# Side-chain swaps in an antibody Fv directed at acetyl-CoA carboxylase

The target was a Lactobacillaceae sequence annotated as acetyl-CoA carboxylase, possibly a single domain of the protein. Its site spanned helices, a strand and loops, and combined hydrophobic side chains with several arginines.

Target sequence: MNNDLKLILTRLQQHFQPRRNTRYWVQIVLDPYDHAFNFFFNQQKRQQRLKSIPLHTITGIDLAALEKIVVALQARFQFTIDYVGFTGLRWPQAQTLIQRKKFWEE

Starting antibody Fv: VH: QVKLVQSGAEVKKPGASVKVSCKASGYSIFFAGIAWVRQAPGQGLEWIGEIYLINGKINYAQKFQGRATMTADTSTSTVYMELSSLRSEDTAVYYCARDRNSRGGMDVWGQGTTVTVSS VL: DIQMTQSPSSLSASVGDRVTITCQASQDIDDWLNWYQQKPGKAPKLLIYYASELASGVPSRFSGSGSGTDYTFTISSLQPEDIATYYCQQADSDPLTFGGGTKVEIK

Structure prediction before any mutation:
Amino acid sequence: MNNDLKLILTRLQQHFQPRRNTRYWVQIVLDPYDHAFNFFFNQQKRQQRLKSIPLHTITGIDLAALEKIVVALQARFQFTIDYVGFTGLRWPQAQTLIQRKKFWEE
Amino acid sequence: QVKLVQSGAEVKKPGASVKVSCKASGYSIFFAGIAWVRQAPGQGLEWIGEIYLINGKINYAQKFQGRATMTADTSTSTVYMELSSLRSEDTAVYYCARDRNSRGGMDVWGQGTTVTVSS
Amino acid sequence: DIQMTQSPSSLSASVGDRVTITCQASQDIDDWLNWYQQKPGKAPKLLIYYASELASGVPSRFSGSGSGTDYTFTISSLQPEDIATYYCQQADSDPLTFGGGTKVEIK
């Protein structure tokens, strides 16, 4: 298993406490200046403040490598992934836009 | 494809126990819950409880506390539910379901396991 | 425990009719309400979650609405394959609870 993937999953396990009436999602933020992908775990009850927990930051990889990590994450967890800073970018292998999609879609 | 496959039908006497298995295939269940829901003949749906593999958390409905035991084997992606001290009113079809919590409810169901309790 | 009161317990309608089923929770469940379809001899199938979100692969004639304690499930144009029992289910708090079901038949 990729080390970045292992770290993200381990930190998700540490912070995910399954609760009713709470939304959970993962957010990936592209930092173009540092060439970094910042991963956050977000949770929110309706009408309460968003709780955002940093999971991991990956540097020194391209979109092809990120694509592999995202595919592996989606195979293992049941959270929607939200993308910030990826406007207009495409996954190199899938050739689809990088954007939020509903996690149960095939 | 996502699939939950349950063990076969059981016939039991009052006072016995039954253990039903639920094996996930084609999809990871680590970040999802596995709920157990039963349905007596001609009746509605009744939630027994739920196990989360990510942290081992188990929640039972109060009615089943002390009689139901849920366990998991993560190496085989299999969850078990054992119900002890069986009575005739425990006769039902027992379903497992993947519970996606806030993002999708119980979106994948096993085929059901018929448990018959008769003297 | 949150009680879910579902109405009606059964109904008959013609193909093409609009069908409406209601579900009332004993307390505010903050839109954490799911709808399931169950055909005889089969496991339930998720249709709607979070009050109004259509599950993957579910036809658009199915919809859900409501808030607070009062929720509604609608089939905009009843089809022969929609003969089933429909259940609401609250997902706000444990223990998870279901409505009593609504059996839908074709006239």

All structures and binding effects described here were computed rather than measured. Residues are numbered sequentially along each chain, not by an antibody scheme, and binder residues are labelled heavy or light. Each variant was built from the current lead, initially the starting Fv, and compared with it.

## 1. Heavy Y27→K / light D94→P

Weaker binding was computed for heavy Y27→K / light D94→P. Heavy Y27 in CDR-H1 had rested against target Q78, while light D94 in CDR-L3 had formed a salt bridge with target R20. Proline cannot supply that charge pair, but the variant gave no reliable complex, and the effects of the two swaps could not be separated.

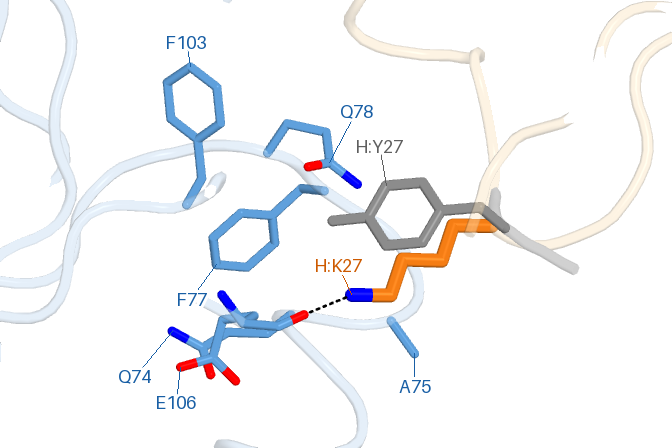
Heavy Y27→K near target Q74, A75, F77 and Q78, with the old side chain in gray, the new one in orange and target residues in blue. Here and below, any dashes link polar atoms that lie close in one sampled model; the discussion ignores those that don't recur across predictions.

## 2. Heavy N55→R

Once heavy N55→R was made, the binder was predicted to grip the target far more loosely. The CDR-H2 asparagine had only grazed target F16 and P18. The variant could not be placed with confidence, so a poor fit for a long, charged side chain beside these nonpolar residues remained an inference.

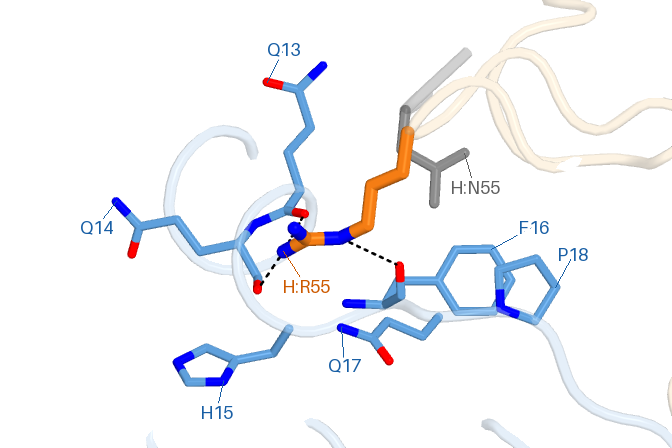
Heavy N55→R beside the target stretch from Q13 to P18.

## 3. Heavy I54→F

Following heavy I54→F, the modelled binder bound much more weakly. This CDR-H2 isoleucine had lain against target Q13, F16 and P18, and no dependable arrangement emerged after its replacement. Phenylalanine is also hydrophobic, which suggested that size and shape mattered here.

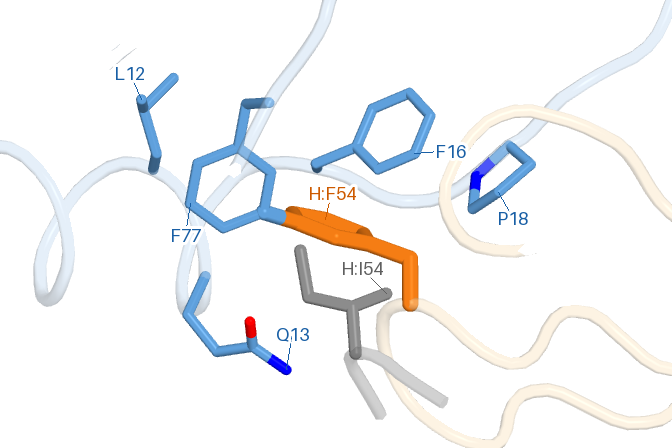
Heavy I54→F with target L12, Q13, F16, P18 and F77.

## 4. Heavy Y52→H

Predicted binding after heavy Y52→H was far worse than that of the current lead. The CDR-H2 tyrosine had packed against target P18, a pairing that commonly favors aromatic rings. The smaller, more polar histidine may have been a poor substitute, although its bound geometry was too uncertain to inspect.

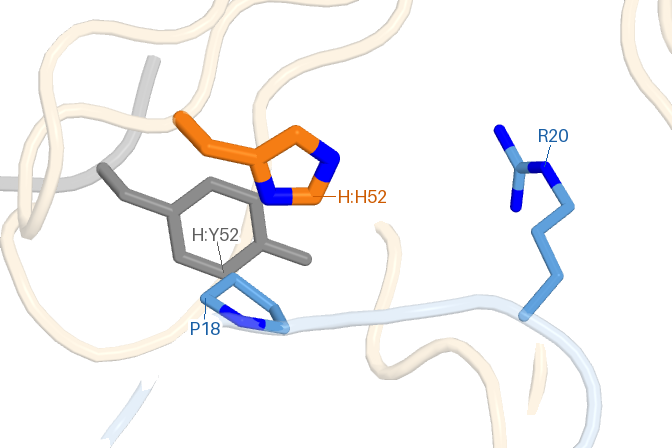
Heavy Y52→H with target P18 and R20.

## 5. Heavy Y27→Q / light A91→S

The computed consequence of heavy Y27→Q / light A91→S was greatly strengthened binding, and this variant became the current lead. Where the tyrosine had leaned on target Q78, heavy Q27 hydrogen-bonded to the backbone of target Q74 and contacted A75. Its flexible amide plausibly suited this helix end. Light residue 91 in CDR-L3 only brushed target R20 and N21, both before and after.

Elsewhere, heavy R98 gained contact with target Q78, and heavy S102 exchanged a hydrogen bond to the target T22 backbone for packing against F79. Heavy F31 lost contact with target R76, as did light Y49 with target W104. Neither swap was tested alone, so the gain belonged to the pair.

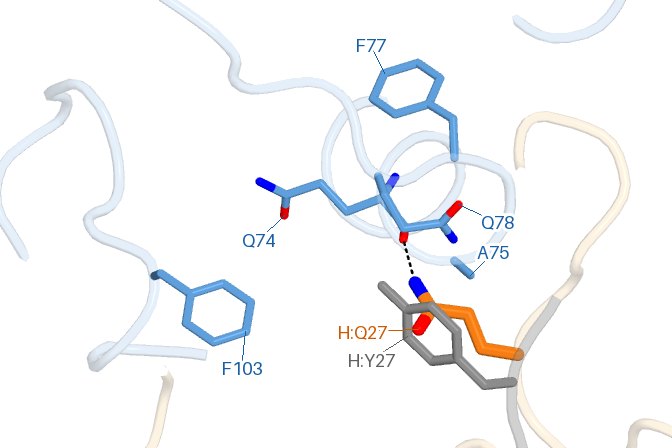
Heavy Y27→Q with target Q74, A75, F77 and Q78.

## 6. Heavy D99→E

For heavy D99→E, the calculation gave weaker binding. Both acids at this CDR-H3 position formed a salt bridge with target R20. However, heavy S102 lost its contact with target F79, and heavy R103 approached the like-charged target R23. The extra methylene may have shifted the loop unfavorably in this design.

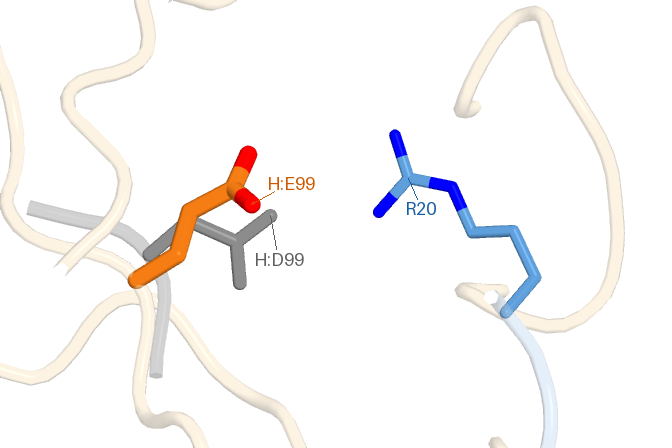
Heavy D99→E with target R20.

## 7. Heavy D99→T / light D94→T

With heavy D99→T / light D94→T in place, the binder was expected to hold the target more loosely. Both aspartates had formed salt bridges with target R20, whereas heavy T99 made no stable contact and light T94 scarcely reached the arginine. Contacts of heavy S102 with target F79 and light W32 with target T22 also disappeared. Removing two negative charges around R20 was a likely cause, though their separate contributions were unknown.

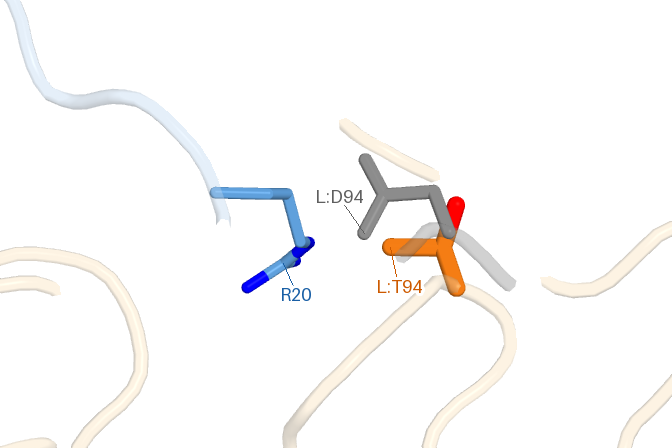
Light D94→T with target R20.

## 8. Heavy N101→D

After heavy N101→D, the Fv was predicted to bind more weakly. The CDR-H3 asparagine had contacted target P18 and hydrogen-bonded to the R19 backbone. Aspartate, which lacks the amide donor, instead paired with target R20. Heavy Q27, R98 and S102 also lost their packing against target A75, Q78 and F79, respectively. The new salt bridge apparently did not repay these losses.

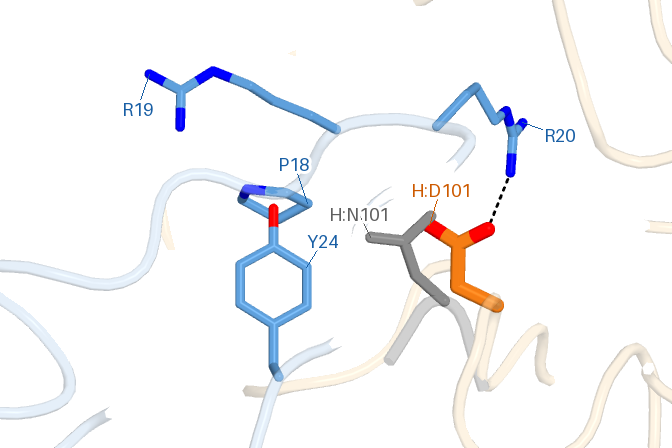
Heavy N101→D with target P18, R19, R20 and Y24.

## 9. Heavy S28→L / heavy A32→H

Modelled binding after heavy S28→L / heavy A32→H was much worse than that of the current lead. In CDR-H1, heavy S28 had touched target R76 and used its backbone to hydrogen-bond with target Q78, which heavy A32 only skimmed. Either larger side chain could have crowded the interface, but no trustworthy complex was available to confirm this.

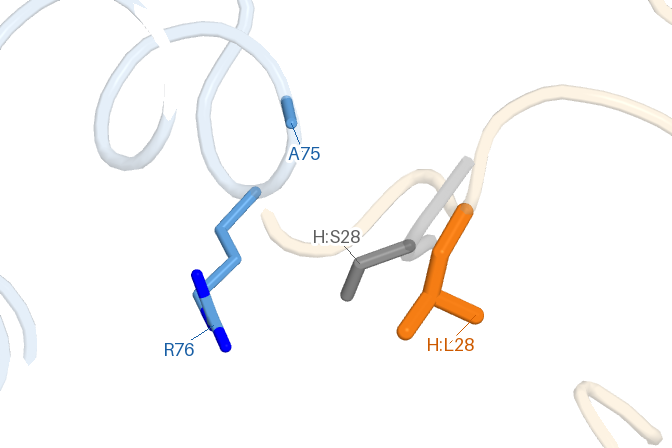
Heavy S28→L with target A75 and R76.

## 10. Light S56→R

The predicted result of light S56→R was essentially preserved binding, and the swap was not retained. The CDR-L2 serine had made only glancing contact with target F103 and E106. Arginine settled against E106, while heavy R103 moved near the positive target R23. These changes may have offset each other, or each may have mattered little.

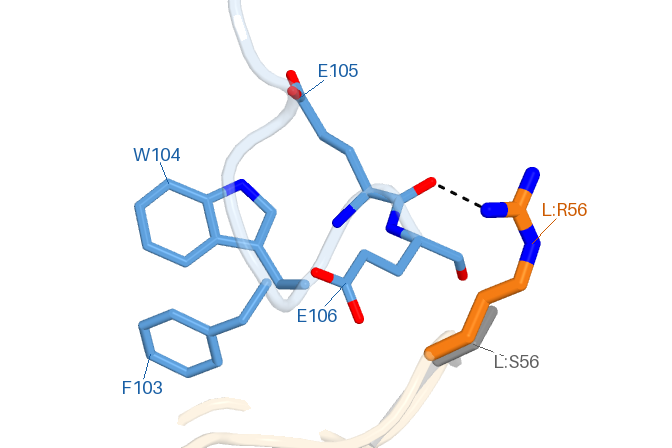
Light S56→R with target F103, W104, E105 and E106.

## 11. Heavy Y52→V / light S93→Q

Reduced binding was computed for heavy Y52→V / light S93→Q. Valine kept the contact with target P18, and light residue 93 in CDR-L3 stayed at the fringe of target R20. Heavy Q27 even gained a hydrogen bond to the target F77 backbone. The contacts did not explain the decline, and neither swap was isolated.

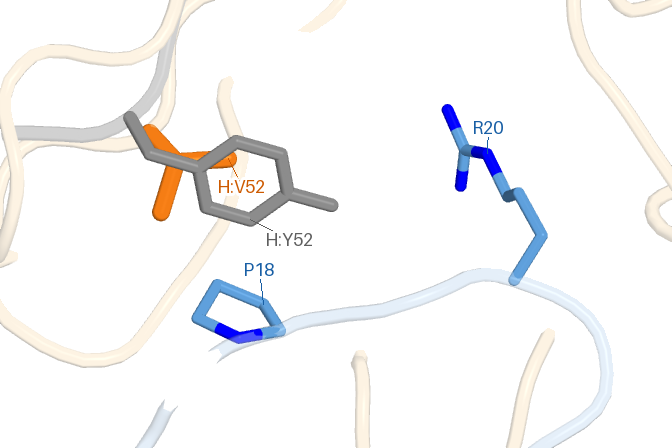
Heavy Y52→V with target P18 and R20.

## 12. Heavy Y52→I

Once heavy Y52→I was introduced, the predicted grip was far looser than the current lead's. Isoleucine still lay against target P18, so no lost contact accounted for the result. Taken with the histidine and valine variants, this suggested a preference for the broad tyrosine ring over mere hydrophobicity.

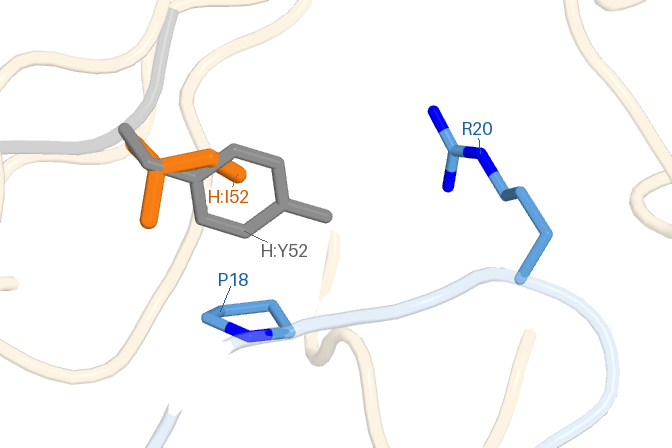
Heavy Y52→I with target P18 and R20.

## 13. Heavy N55→D

Following heavy N55→D, the binder was expected to bind far more weakly. The asparagine had lightly touched target P18, and the variant yielded no convincing bound structure. Since arginine had also fared badly, this position may have disfavored either charge, or the amide may have supported the shape of CDR-H2.

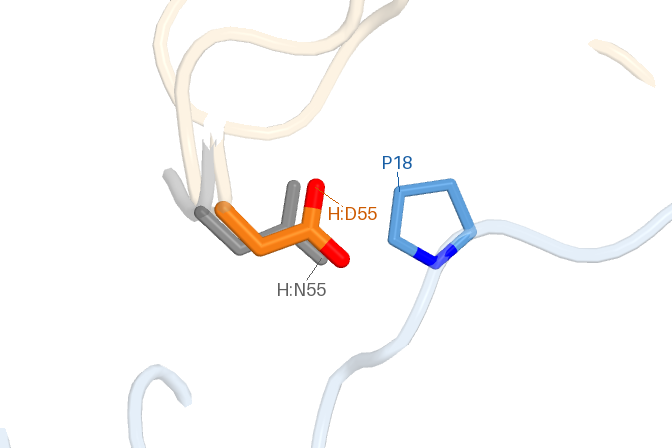
Heavy N55→D with target P18.

## 14. Heavy R100→N

Computed binding after heavy R100→N was better than that of the current lead, and the swap was carried forward. In that lead, the CDR-H3 arginine had no persistent target contact. Asparagine just reached target Q78, while heavy I54 lost contact with target P18. These contacts offered little explanation, but shedding a positive charge near an arginine-rich site may have helped.

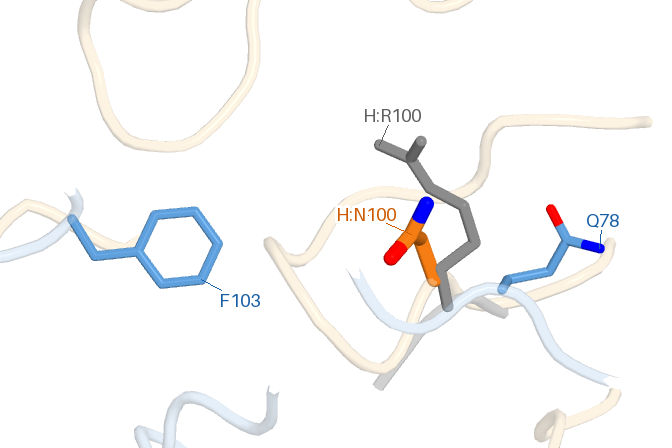
Heavy R100→N with target Q78 and F103.

## 15. Heavy D99→E

The modelled consequence of heavy D99→E, now beside heavy N100, was strengthened binding, and this variant became the current lead. The aspartate's salt bridge with target R20 gave way to marginal contact. Heavy S102 gained a hydrogen bond from its backbone to target R23 and packed against T80, while losing a hydrogen bond to that threonine. Contacts of heavy N101 with target F16 and packing of light D30 against target R46 were also lost.

The same swap had weakened predicted binding in variant 6, which differed only in having heavy R100. Its effect therefore depended on its neighbor, perhaps because asparagine let CDR-H3 settle differently against the target strand.

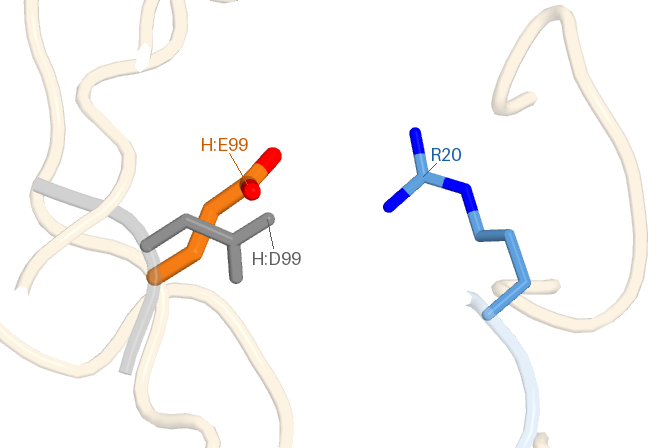
Heavy D99→E with target R20.

## 16. Heavy S102→D

Much weaker binding was computed for heavy S102→D. The CDR-H3 serine had hydrogen-bonded to target R23 and the backbones of Y24 and T80, and had nestled against F79 and T80. Aspartate made only a hydrogen bond to T80, and heavy R103 lost its backbone bond to target R23. Heavy E99 gained a salt bridge with target R20 and heavy N101 regained target F16, apparently without compensating. The larger, charged side chain probably fitted this close network poorly.

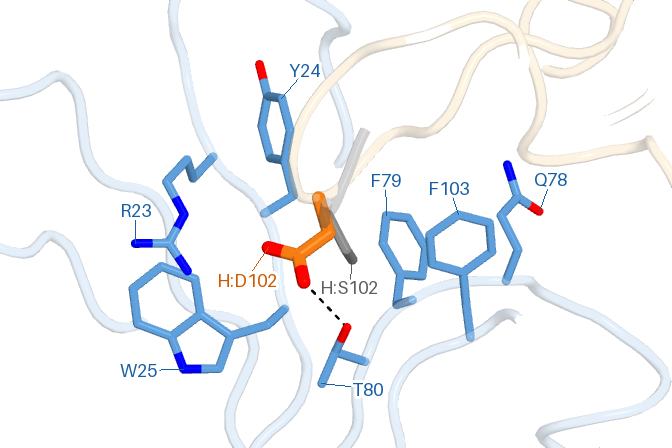
Heavy S102→D with target R23, Y24, F79 and T80.

## The final design and the preferences of the site

Variant 15 was the best design overall, with far better predicted binding than the starting Fv and a confidently modelled interface. It carried heavy Y27→Q / heavy D99→E / heavy R100→N / light A91→S.

Final sequence: VH: QVKLVQSGAEVKKPGASVKVSCKASGQSIFFAGIAWVRQAPGQGLEWIGEIYLINGKINYAQKFQGRATMTADTSTSTVYMELSSLRSEDTAVYYCARENNSRGGMDVWGQGTTVTVSS VL: DIQMTQSPSSLSASVGDRVTITCQASQDIDDWLNWYQQKPGKAPKLLIYYASELASGVPSRFSGSGSGTDYTFTISSLQPEDIATYYCQQSDSDPLTFGGGTKVEIK

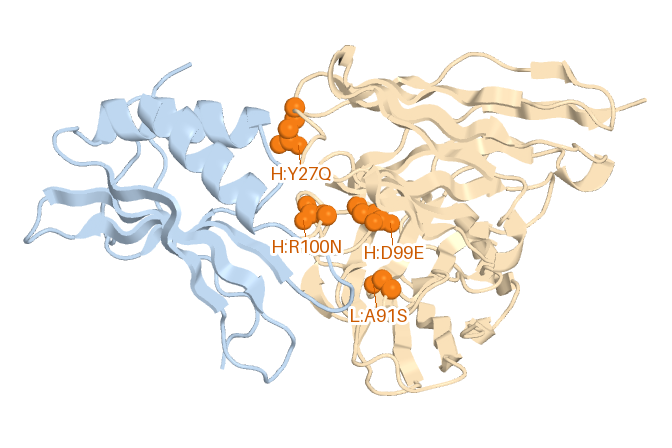
The whole final complex, with the target in pale blue, the binder in pale orange and side chains that differ from the start as orange spheres.

The predictions favored a binder that combined hydrophobic packing, charge pairing and backbone hydrogen bonds. Aromatic heavy F31 covered target L9, L12, F16, F77 and F79, with heavy I54 against Q13 and F16 and heavy Y52 against P18. Acidic heavy E50 and light D94 paired with target R20, and light D30 and D31 with target R46, while light W32 and Y50 met target W104. Of these, only heavy Y52, heavy I54 and light D94 were varied, and designs keeping the original residues fared better.

Neutral polar side chains were favored where the binder met the target backbone: heavy Q27 near target Q74 and F77, introduced together with light S91, and compact heavy N101 and S102 near target Y24 and T80. Asparagine was preferred to arginine at heavy 100, and glutamate at heavy 99 helped only after that change. The predictions argued against aspartate at heavy 101 or 102, either charge at heavy 55, phenylalanine at heavy 54, replacing heavy Y52, enlarging heavy 28 and 32 together, and removing the acids at heavy 99 and light 94 together.